Researcher: The target is a TPR_2 tetratricopeptide repeat protein from Cyanobacteriota, possibly just one domain of it, and the binder is a nanobody.

Target sequence: MDLNPANVRAWINQGVTFREMGLYDLAVENFDIAGIIGNSLHERIYAERGRAYHLRGDWNCAVADYQNALELLALQPNLINYQQKVQSWLDELLDPSKNFLD

Starting nanobody: QVQLVESGGGLVQAGDSLRLSCAASGRTSSIIAMGWFRQAPGKERERVASITSSRGFIDYADSVKGRFTISRDNAKRTLYLQMNTLKPEDTAVYYCAAADRSFQKYWGQGTQVTVSS

Modelled complex:
């Protein structure tokens, strides 16, 4: 069946690779494909796309994505380490004193 | 707020081609990706092909790679699926889908494609 979560995960992983290379536009493209092709992993898609928006300077889009990710992650206590990571990304964005010199 | 209307389905013989169209209307500026899904009788709906609105990144299901081509015409707000070398196993209702930034999907009513041997 073509609803295999492995297809969604593959697009997410490629998007993360592009983001780590600083290619934020390409990263968002991969995350958007992941979002339309399946119904799984939306918490991860939101979180990772939010980080790409954040690093690209699209702060409103980043906040919206992080909040959606954290809302879904609150329902999944087995992902507490990931939830803490996403919370730290949101905290970084919302605390300009930590990035004041940039 | 997004309406999708499919057309182009029909009854064809194995080996034939068909081109499906999906006309989008309403608040289409919020759409980040569009695609085609299909559902055969007694089966779950499955992905066929998808394309992003911005840079046109494309995903195909393995079962259709090399035979089907997704494309779009932004001026006409229309999505296409060119289906070549059709097989009886391609028989299904084909649905156009669009996703907004929150990944809410909007669906058309579907168009029947029937491929006889």
């Amino acid at each position: 069946m073509d609803l295999n979560p492995a297809n969604v995960r593959a697009w997410i992983n490629q998007g993360v690779t592009f983001r780590e290379m600083g290619l934020y536009d390409l990263a968002v493209e991969n995350f958007d494909i992941a979002g339309i092709i399946g119904n799984s992993l939306h918490e991860r898609i939101y979180a990772e796309r939010g980080r790409a928006y954040h690093l690209r300077g699209d702060w409103n889009c980043a906040v919206a994505d992080y909040q959606n990710a954290l809302e879904l992650l609150a329902l999944q206590p087995n992902l507490i380490n990931y939830q803490q990571k996403v919370q730290s990304w949101l905290d970084e964005l919302l605390d300009p004193s930590k990035n004041f010199l940039d | 707020q997004v309406q999708l209307v499919e057309s182009g389905g029909g009854l064809v013989q194995a080996g034939d081609s068909l081109r499906l169209s999906c006309a989008a209307s309403g608040r289409t500026s919020s759409i980040i990706a569009m695609g085609w899904f299909r559902q055969a009788p007694g089966k779950e709906r499955e992905r066929v092909a998808s394309i992003t609105s911005s840079r046109g990144f494309i995903d195909y299901a393995d079962s259709v790679k090399g035979r089907f081509t997704i494309s779009r015409d932004n001026a006409k707000r229309t999505l296409y699926l060119q289906m070549n070398t059709l097989k009886p196993e391609d028989t299904a209702v084909y649905y156009c889908a669009a996703a907004d930034r929150s990944f809410q999907k909007y669906w058309g009513q579907g168009t029947q494609v029937t491929v006889s041997s």

What is the site like?

Modeller: It is mostly helical, with nonpolar side chains such as Trp11, Ile33 and Ile36 alongside acidic ones such as Asp25 and Glu29. All structures here are predicted, and every outcome is a score computed from them, not a measurement. Nanobody residues are numbered sequentially along the chain.

Researcher: Each mutant is compared with the parent sequence, the best design so far. What does D59P in CDR2 do?

Modeller: It is far inferior by the score. Asp59 hydrogen-bonds to the target's Trp11 and lies against Trp11, Ile33 and Ile37. With proline, no reliable complex is predicted. Proline's side chain cannot make that bond, and its ring may also strain the backbone.

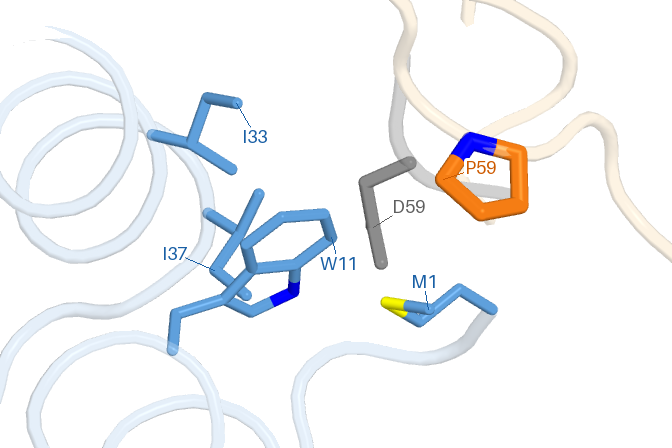
D59P near target Met1, Trp11, Ile33 and Ile37, with the old side chain gray, the new one orange and target residues blue. Throughout, dashed lines are the polar contacts of just the one model drawn; some don't hold up in repeat predictions, and the text doesn't count them.

Researcher: How about A97S with R101Y, both in CDR3?

Modeller: The score rates this mutant inferior. Position 97 only grazes the target's Ile36 with either side chain, and Tyr101 keeps the backbone hydrogen bond that Arg101 makes to the target's Arg49. The binder's Lys105 even gains a bond to the Ile36 backbone, so the contacts don't explain the decline.

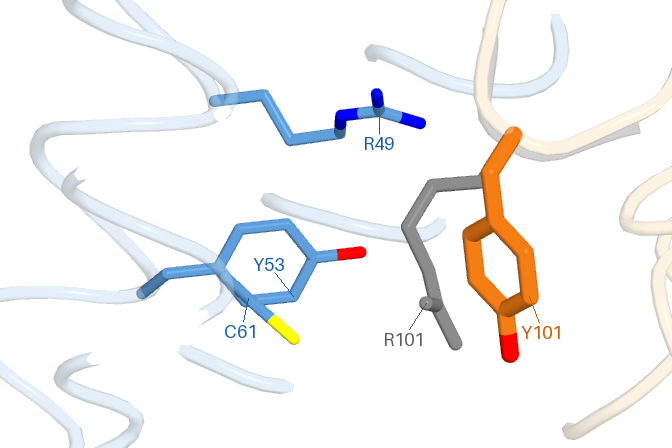
R101Y beside target Arg49, Tyr53 and Cys61.

Researcher: And A33W in CDR1 with G56K in CDR2?

Modeller: That pair is inferior too. Trp33 rests on the target's Ile36 as alanine does, and Lys56 merely brushes Leu26 and Glu29. The binder shifts, gaining some nonpolar contacts while its Arg47, Thr52 and Arg55 lose packing against Ile37, Glu29 and Asp25, respectively. Added bulk may displace it, though either change could be responsible.

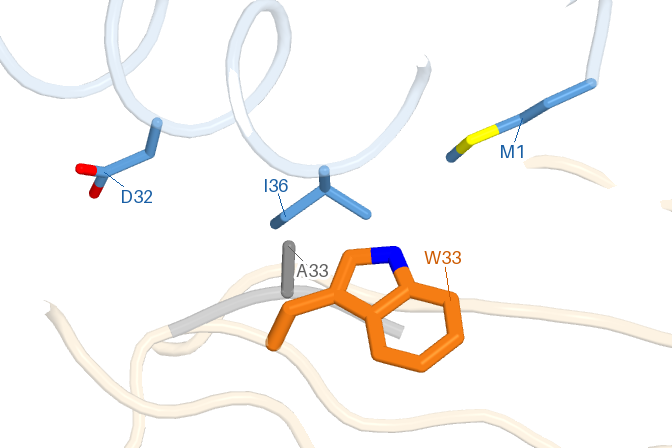
A33W with target Met1, Asp32 and Ile36.

Researcher: What happens with K105Y in CDR3?

Modeller: By the score it is greatly inferior. Lys105 lies across the target's Ile36 and hydrogen-bonds to Asn39 and the Gly38 backbone, whereas the tyrosine mutant has no dependable placement. Lysine offers a flexible, greasy stem with a tip that can donate several hydrogen bonds, which a rigid ring probably cannot imitate.

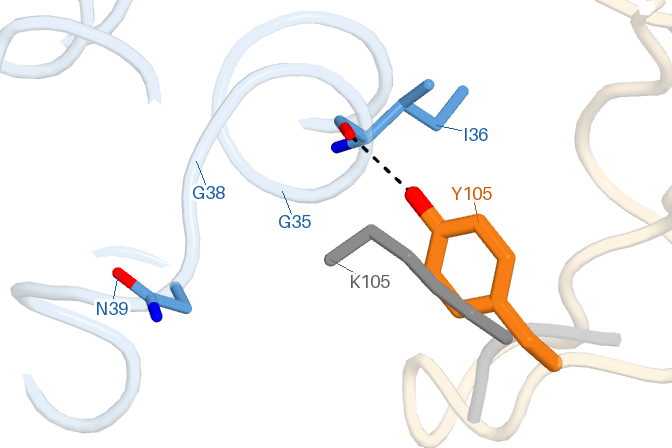
K105Y next to target Gly35, Ile36, Gly38 and Asn39.

Researcher: Back in CDR2, what about D59E?

Modeller: The result is far inferior, and the predicted docking becomes uncertain. Glutamate keeps the charge but adds a methylene. I infer that bonding to the target's Trp11 while fitting beside Ile33 and Ile37 depends on aspartate's short reach, so negative charge alone is not enough.

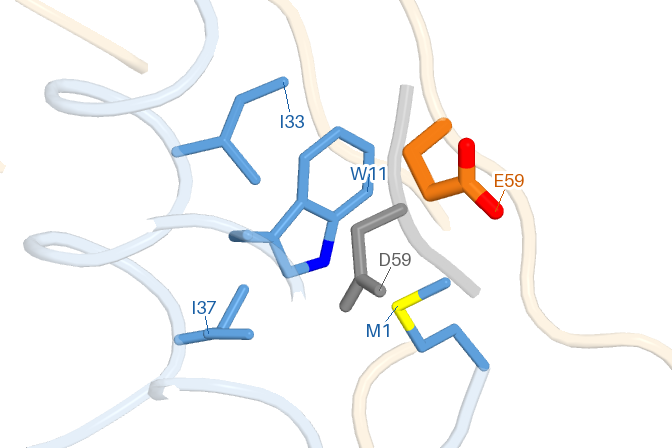
D59E among target Met1, Trp11, Ile33 and Ile37.

Researcher: Suppose R55L and F57L in CDR2 come with R101G in CDR3.

Modeller: The score is about level, so the parent sequence stays. Leu55 gives up arginine's salt bridge to the target's Asp25, but nestles against Asp25, Leu26 and Glu29 and retains its backbone bond to Glu29. Position 57 trades contact with Leu26 for Asn30, and Gly101 still bonds to Arg49 through its backbone. Gains and losses could be cancelling.

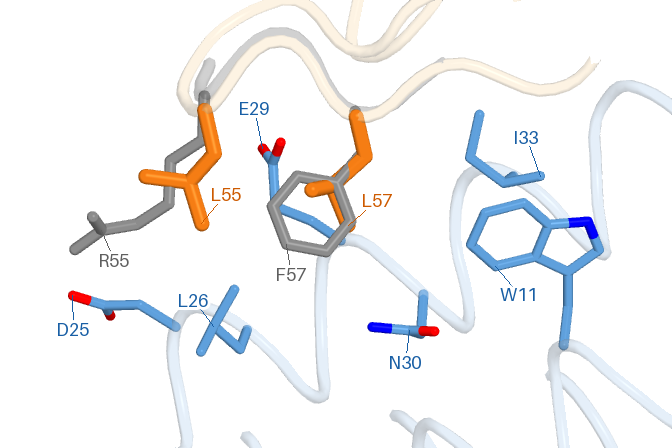
R55L and F57L facing target Trp11, Asp25, Leu26, Glu29, Asn30 and Ile33.

Researcher: What of G35S in CDR1, plus S54R and R55M in CDR2?

Modeller: They make an inferior mutant. Ser35 meets the target's Ile36 more fully than glycine does. Met55 keeps the packing and backbone bond, while the Asp25 salt bridge passes to position 54, where serine only skims Glu29. But Arg54 also sits near the target's Arg56. Repulsion there may contribute, though no change is isolated.

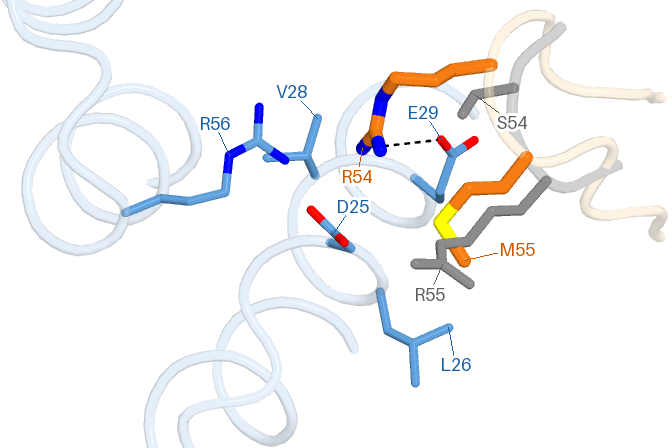
R55M and S54R near target Asp25, Leu26, Val28, Glu29 and Arg56.

Researcher: How do I51L and S54V in CDR2 fare with R101Y?

Modeller: Together they are markedly inferior by the score. Positions 51 and 54 lose their faint contacts with the target's Ile33 and Glu29. Tyr101 now lies against Arg49 and Tyr53 and hydrogen-bonds to Asp65 and the Cys61 backbone. Meanwhile the binder's Asp59 loses its bond to Trp11, Arg55 its backbone bond to Glu29, and Phe57 its contact with Leu26. New contacts at CDR3 apparently cannot make up for a loosened CDR2.

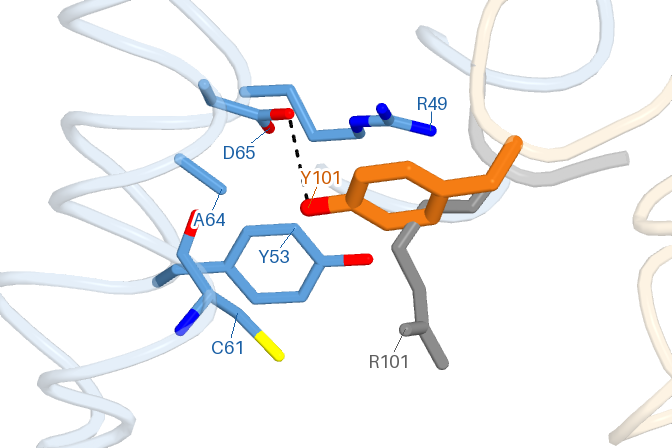
R101Y with target Arg49, Tyr53, Cys61, Ala64 and Asp65.

Researcher: And T52D alone, in CDR2?

Modeller: It comes out inferior. Thr52 hydrogen-bonds to the target's Glu29 and fits against Glu29 and Ile33. Aspartate replaces that hydroxyl donor with a negative charge, which Glu29 would likely repel. The binder adopts a different pose, with Asp52 against Leu26.

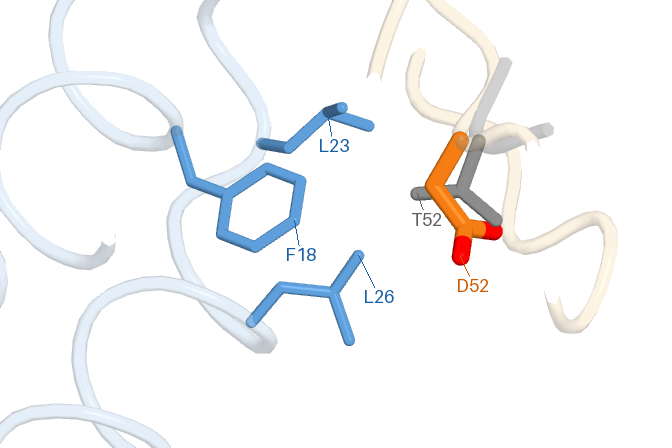
T52D near target Phe18, Leu23 and Leu26, with the old binder laid onto the new pose.

Researcher: What does CDR3 make of R101D with S102N?

Modeller: This mutant is far inferior, with no trustworthy docking. In the parent sequence, these positions use their backbones to bond to the target's Arg49 and Tyr46. The new side chains could in principle keep those bonds, so perhaps the loop changes shape, but the contacts don't settle it.

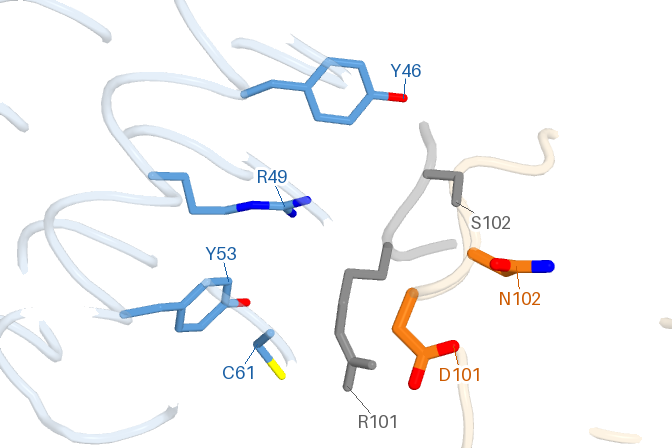
R101D and S102N laid onto the parent sequence's pose, by target Tyr46, Arg49, Tyr53 and Cys61.

Researcher: What about K105I?

Modeller: The score again says far inferior, and the binder finds no convincing position. Isoleucine might suit the target's Ile36, but its side chain cannot hydrogen-bond to Gly38 or Asn39. Taken with tyrosine, this suggests that lysine's reach and amino group matter, beyond its nonpolar contact.

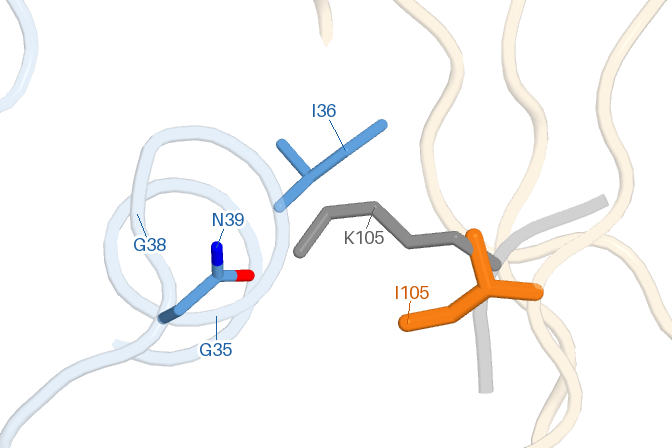
K105I laid onto the parent sequence's pose, by target Gly35, Ile36, Gly38 and Asn39.

Researcher: Take G35H in CDR1 with F57G and I58G in CDR2.

Modeller: That combination is inferior by a wide margin and yields no credible complex. The binder's Gly35 and Ile58 touch the target's Ile36 and Trp11 only lightly, while Phe57 covers Leu26 and Glu29. Lost packing, a floppier CDR2 or crowding by histidine could each contribute.

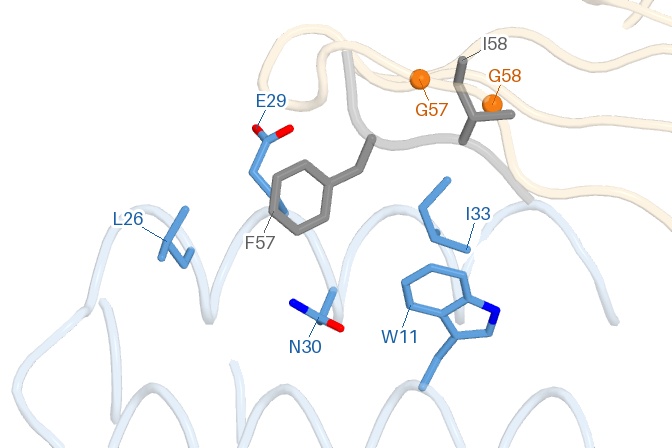
F57G and I58G laid onto the parent sequence's pose, near target Trp11, Leu26, Glu29, Asn30 and Ile33.

Researcher: How does F57L do by itself?

Modeller: It is superior by the score and becomes the parent sequence. Phenylalanine contacts the target's Leu26 and Glu29; leucine keeps Glu29 and adds Trp11, Asn30 and Ile33, although the binder's Asp59 loses touch with Ile37. The smaller, branched side chain seems to settle between these residues more easily than a flat ring. This also suggests that R55L and R101G, taken together, offset its benefit in the earlier mutant.

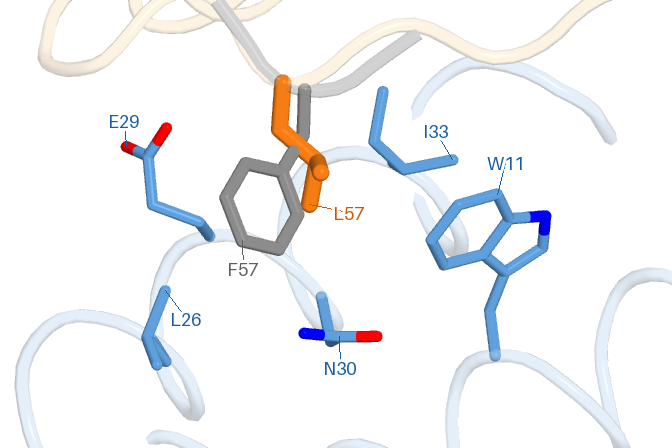
F57L with target Trp11, Leu26, Glu29, Asn30 and Ile33.

Researcher: What comes of R55Y in CDR2 with F103I in CDR3?

Modeller: A superior mutant, and both changes carry forward. Tyr55 replaces the salt bridge to the target's Asp25 with a hydrogen bond, keeping the packing and the backbone bond to Glu29. Ile103 still sits against Gly35, Ile45 and Tyr46 but drops phenylalanine's contact with Arg49, and the binder's Arg101 gains contact with Tyr53. Neither change can take sole credit, but the salt bridge and the ring at 103 both appear dispensable.

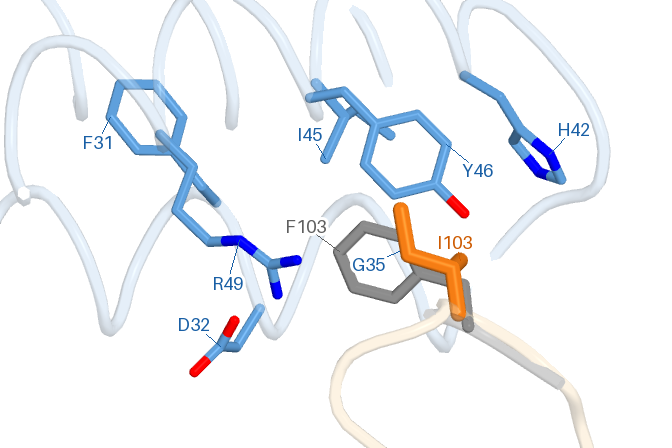
F103I among target Phe31, Asp32, Gly35, His42, Ile45, Tyr46 and Arg49.

Researcher: And S53T and I58T in CDR2, with A99S in CDR3?

Modeller: The score finds this one superior, so all three enter the parent sequence. Position 53 still has no consistent target contact, Thr58 grazes the target's Trp11 as isoleucine does, and Ser99 rests on Ile36 like alanine. The contacts leave the gain unexplained; subtle effects on loop shape are possible.

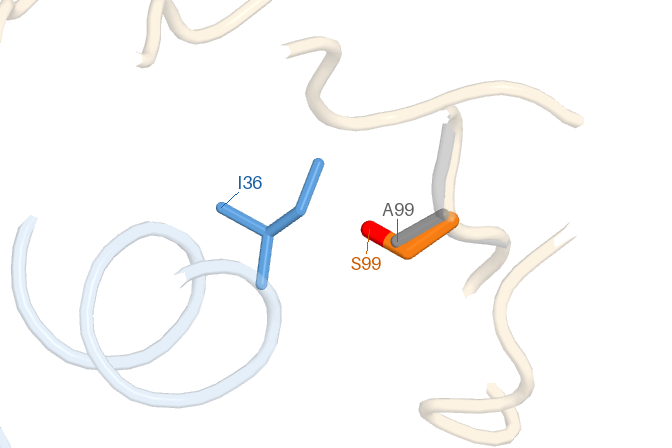
A99S beside target Ile36.

Researcher: How about Y55N and D59M in CDR2, with S102M in CDR3?

Modeller: Those are far inferior to the parent sequence. Asn55 holds on to the target's Glu29 but loses Asp25 and Leu26. Met59 touches Trp11 and Ile37, without the Trp11 hydrogen bond or the Ile33 contact. Met102 keeps its backbone bond to Tyr46 and reaches Asn68, while the binder's Arg101 leaves Tyr53 and Cys61. The other substitutions at 59 make D59M a suspect, though blame may be shared.

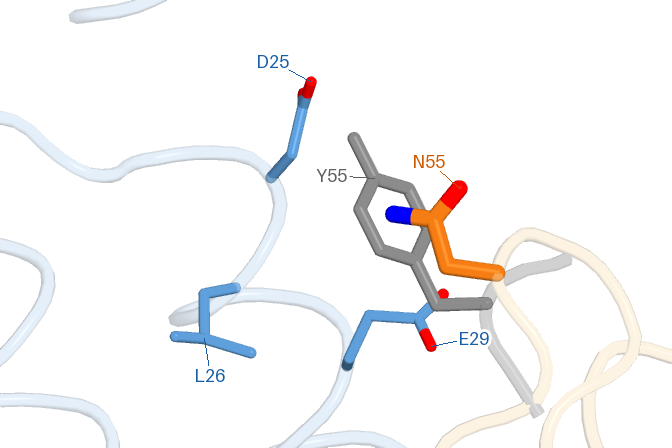
Y55N near target Asp25, Leu26 and Glu29.

Researcher: What if CDR3 takes S99A, I103F and K105Y?

Modeller: By the score, that is heavily inferior. CDR3 leaves the target surface around Ile36 and Tyr46: Ala99 meets Ala74 and Leu75, Phe103 meets Ala74 and Gln83, and Tyr105 touches Leu75 and bonds to the Ala74 backbone. The first two changes restore starting residues compatible with the original pose, so losing lysine's hydrogen bonds is the likeliest cause, consistent with K105Y alone.

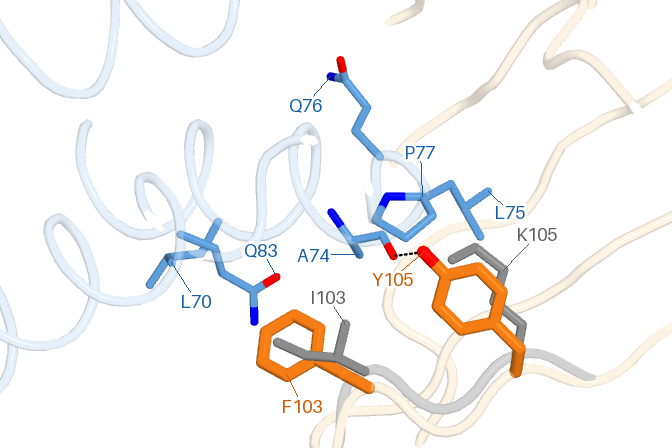
I103F and K105Y near target Leu70, Ala74, Leu75, Gln76, Pro77 and Gln83, with the old binder laid onto the new pose.

Researcher: Which design is best overall?

Modeller: The one carrying S53T, R55Y, F57L, I58T, A99S and F103I. It is far superior to the start by the score, with a confidently predicted interface, though whether it really binds is unknown.

Final nanobody: QVQLVESGGGLVQAGDSLRLSCAASGRTSSIIAMGWFRQAPGKERERVASITTSYGLTDYADSVKGRFTISRDNAKRTLYLQMNTLKPEDTAVYYCAASDRSIQKYWGQGTQVTVSS

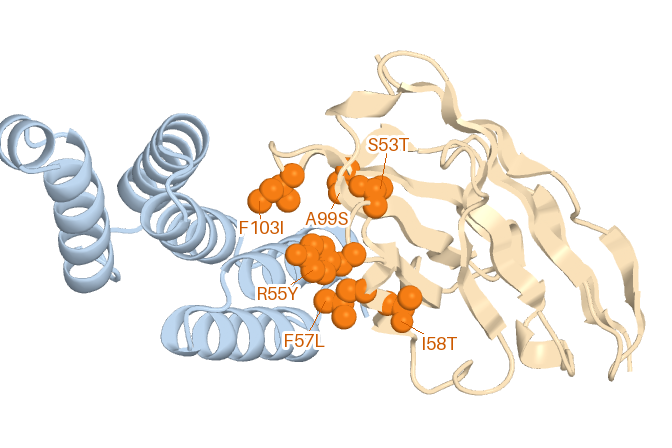
The final complex, with the target pale blue, the binder pale orange and side chains that differ from the start as orange spheres.

Researcher: So what does this target want from a binder?

Modeller: In CDR2, the predictions favor a short hydrogen-bond acceptor, Asp59, for the target's Trp11, a small hydroxyl donor, Thr52, for Glu29, and compact, nonpolar Leu57 beside Trp11 and Ile33. Tyr55 suits Asp25 and Leu26, though its gain is shared with Ile103.

In CDR3, they favor long, flexible Lys105 crossing the target's Ile36 to bond with Gly35, Gly38 and Asn39, a nonpolar residue at 103 against Ile45 and Tyr46, and a backbone at 101 and 102 placed to bond with Arg49 and Tyr46. Small Ala33 and Ser99 lie against Ile36, while framework Phe37 and Arg47 cover Ile37.

They disfavor replacing Asp59, even with glutamate, swapping Lys105 for a ring or a branched hydrocarbon, and putting an acid at 52. Bulky additions deserve caution, since extra contacts here can come with the loss of those that seem to hold the pose.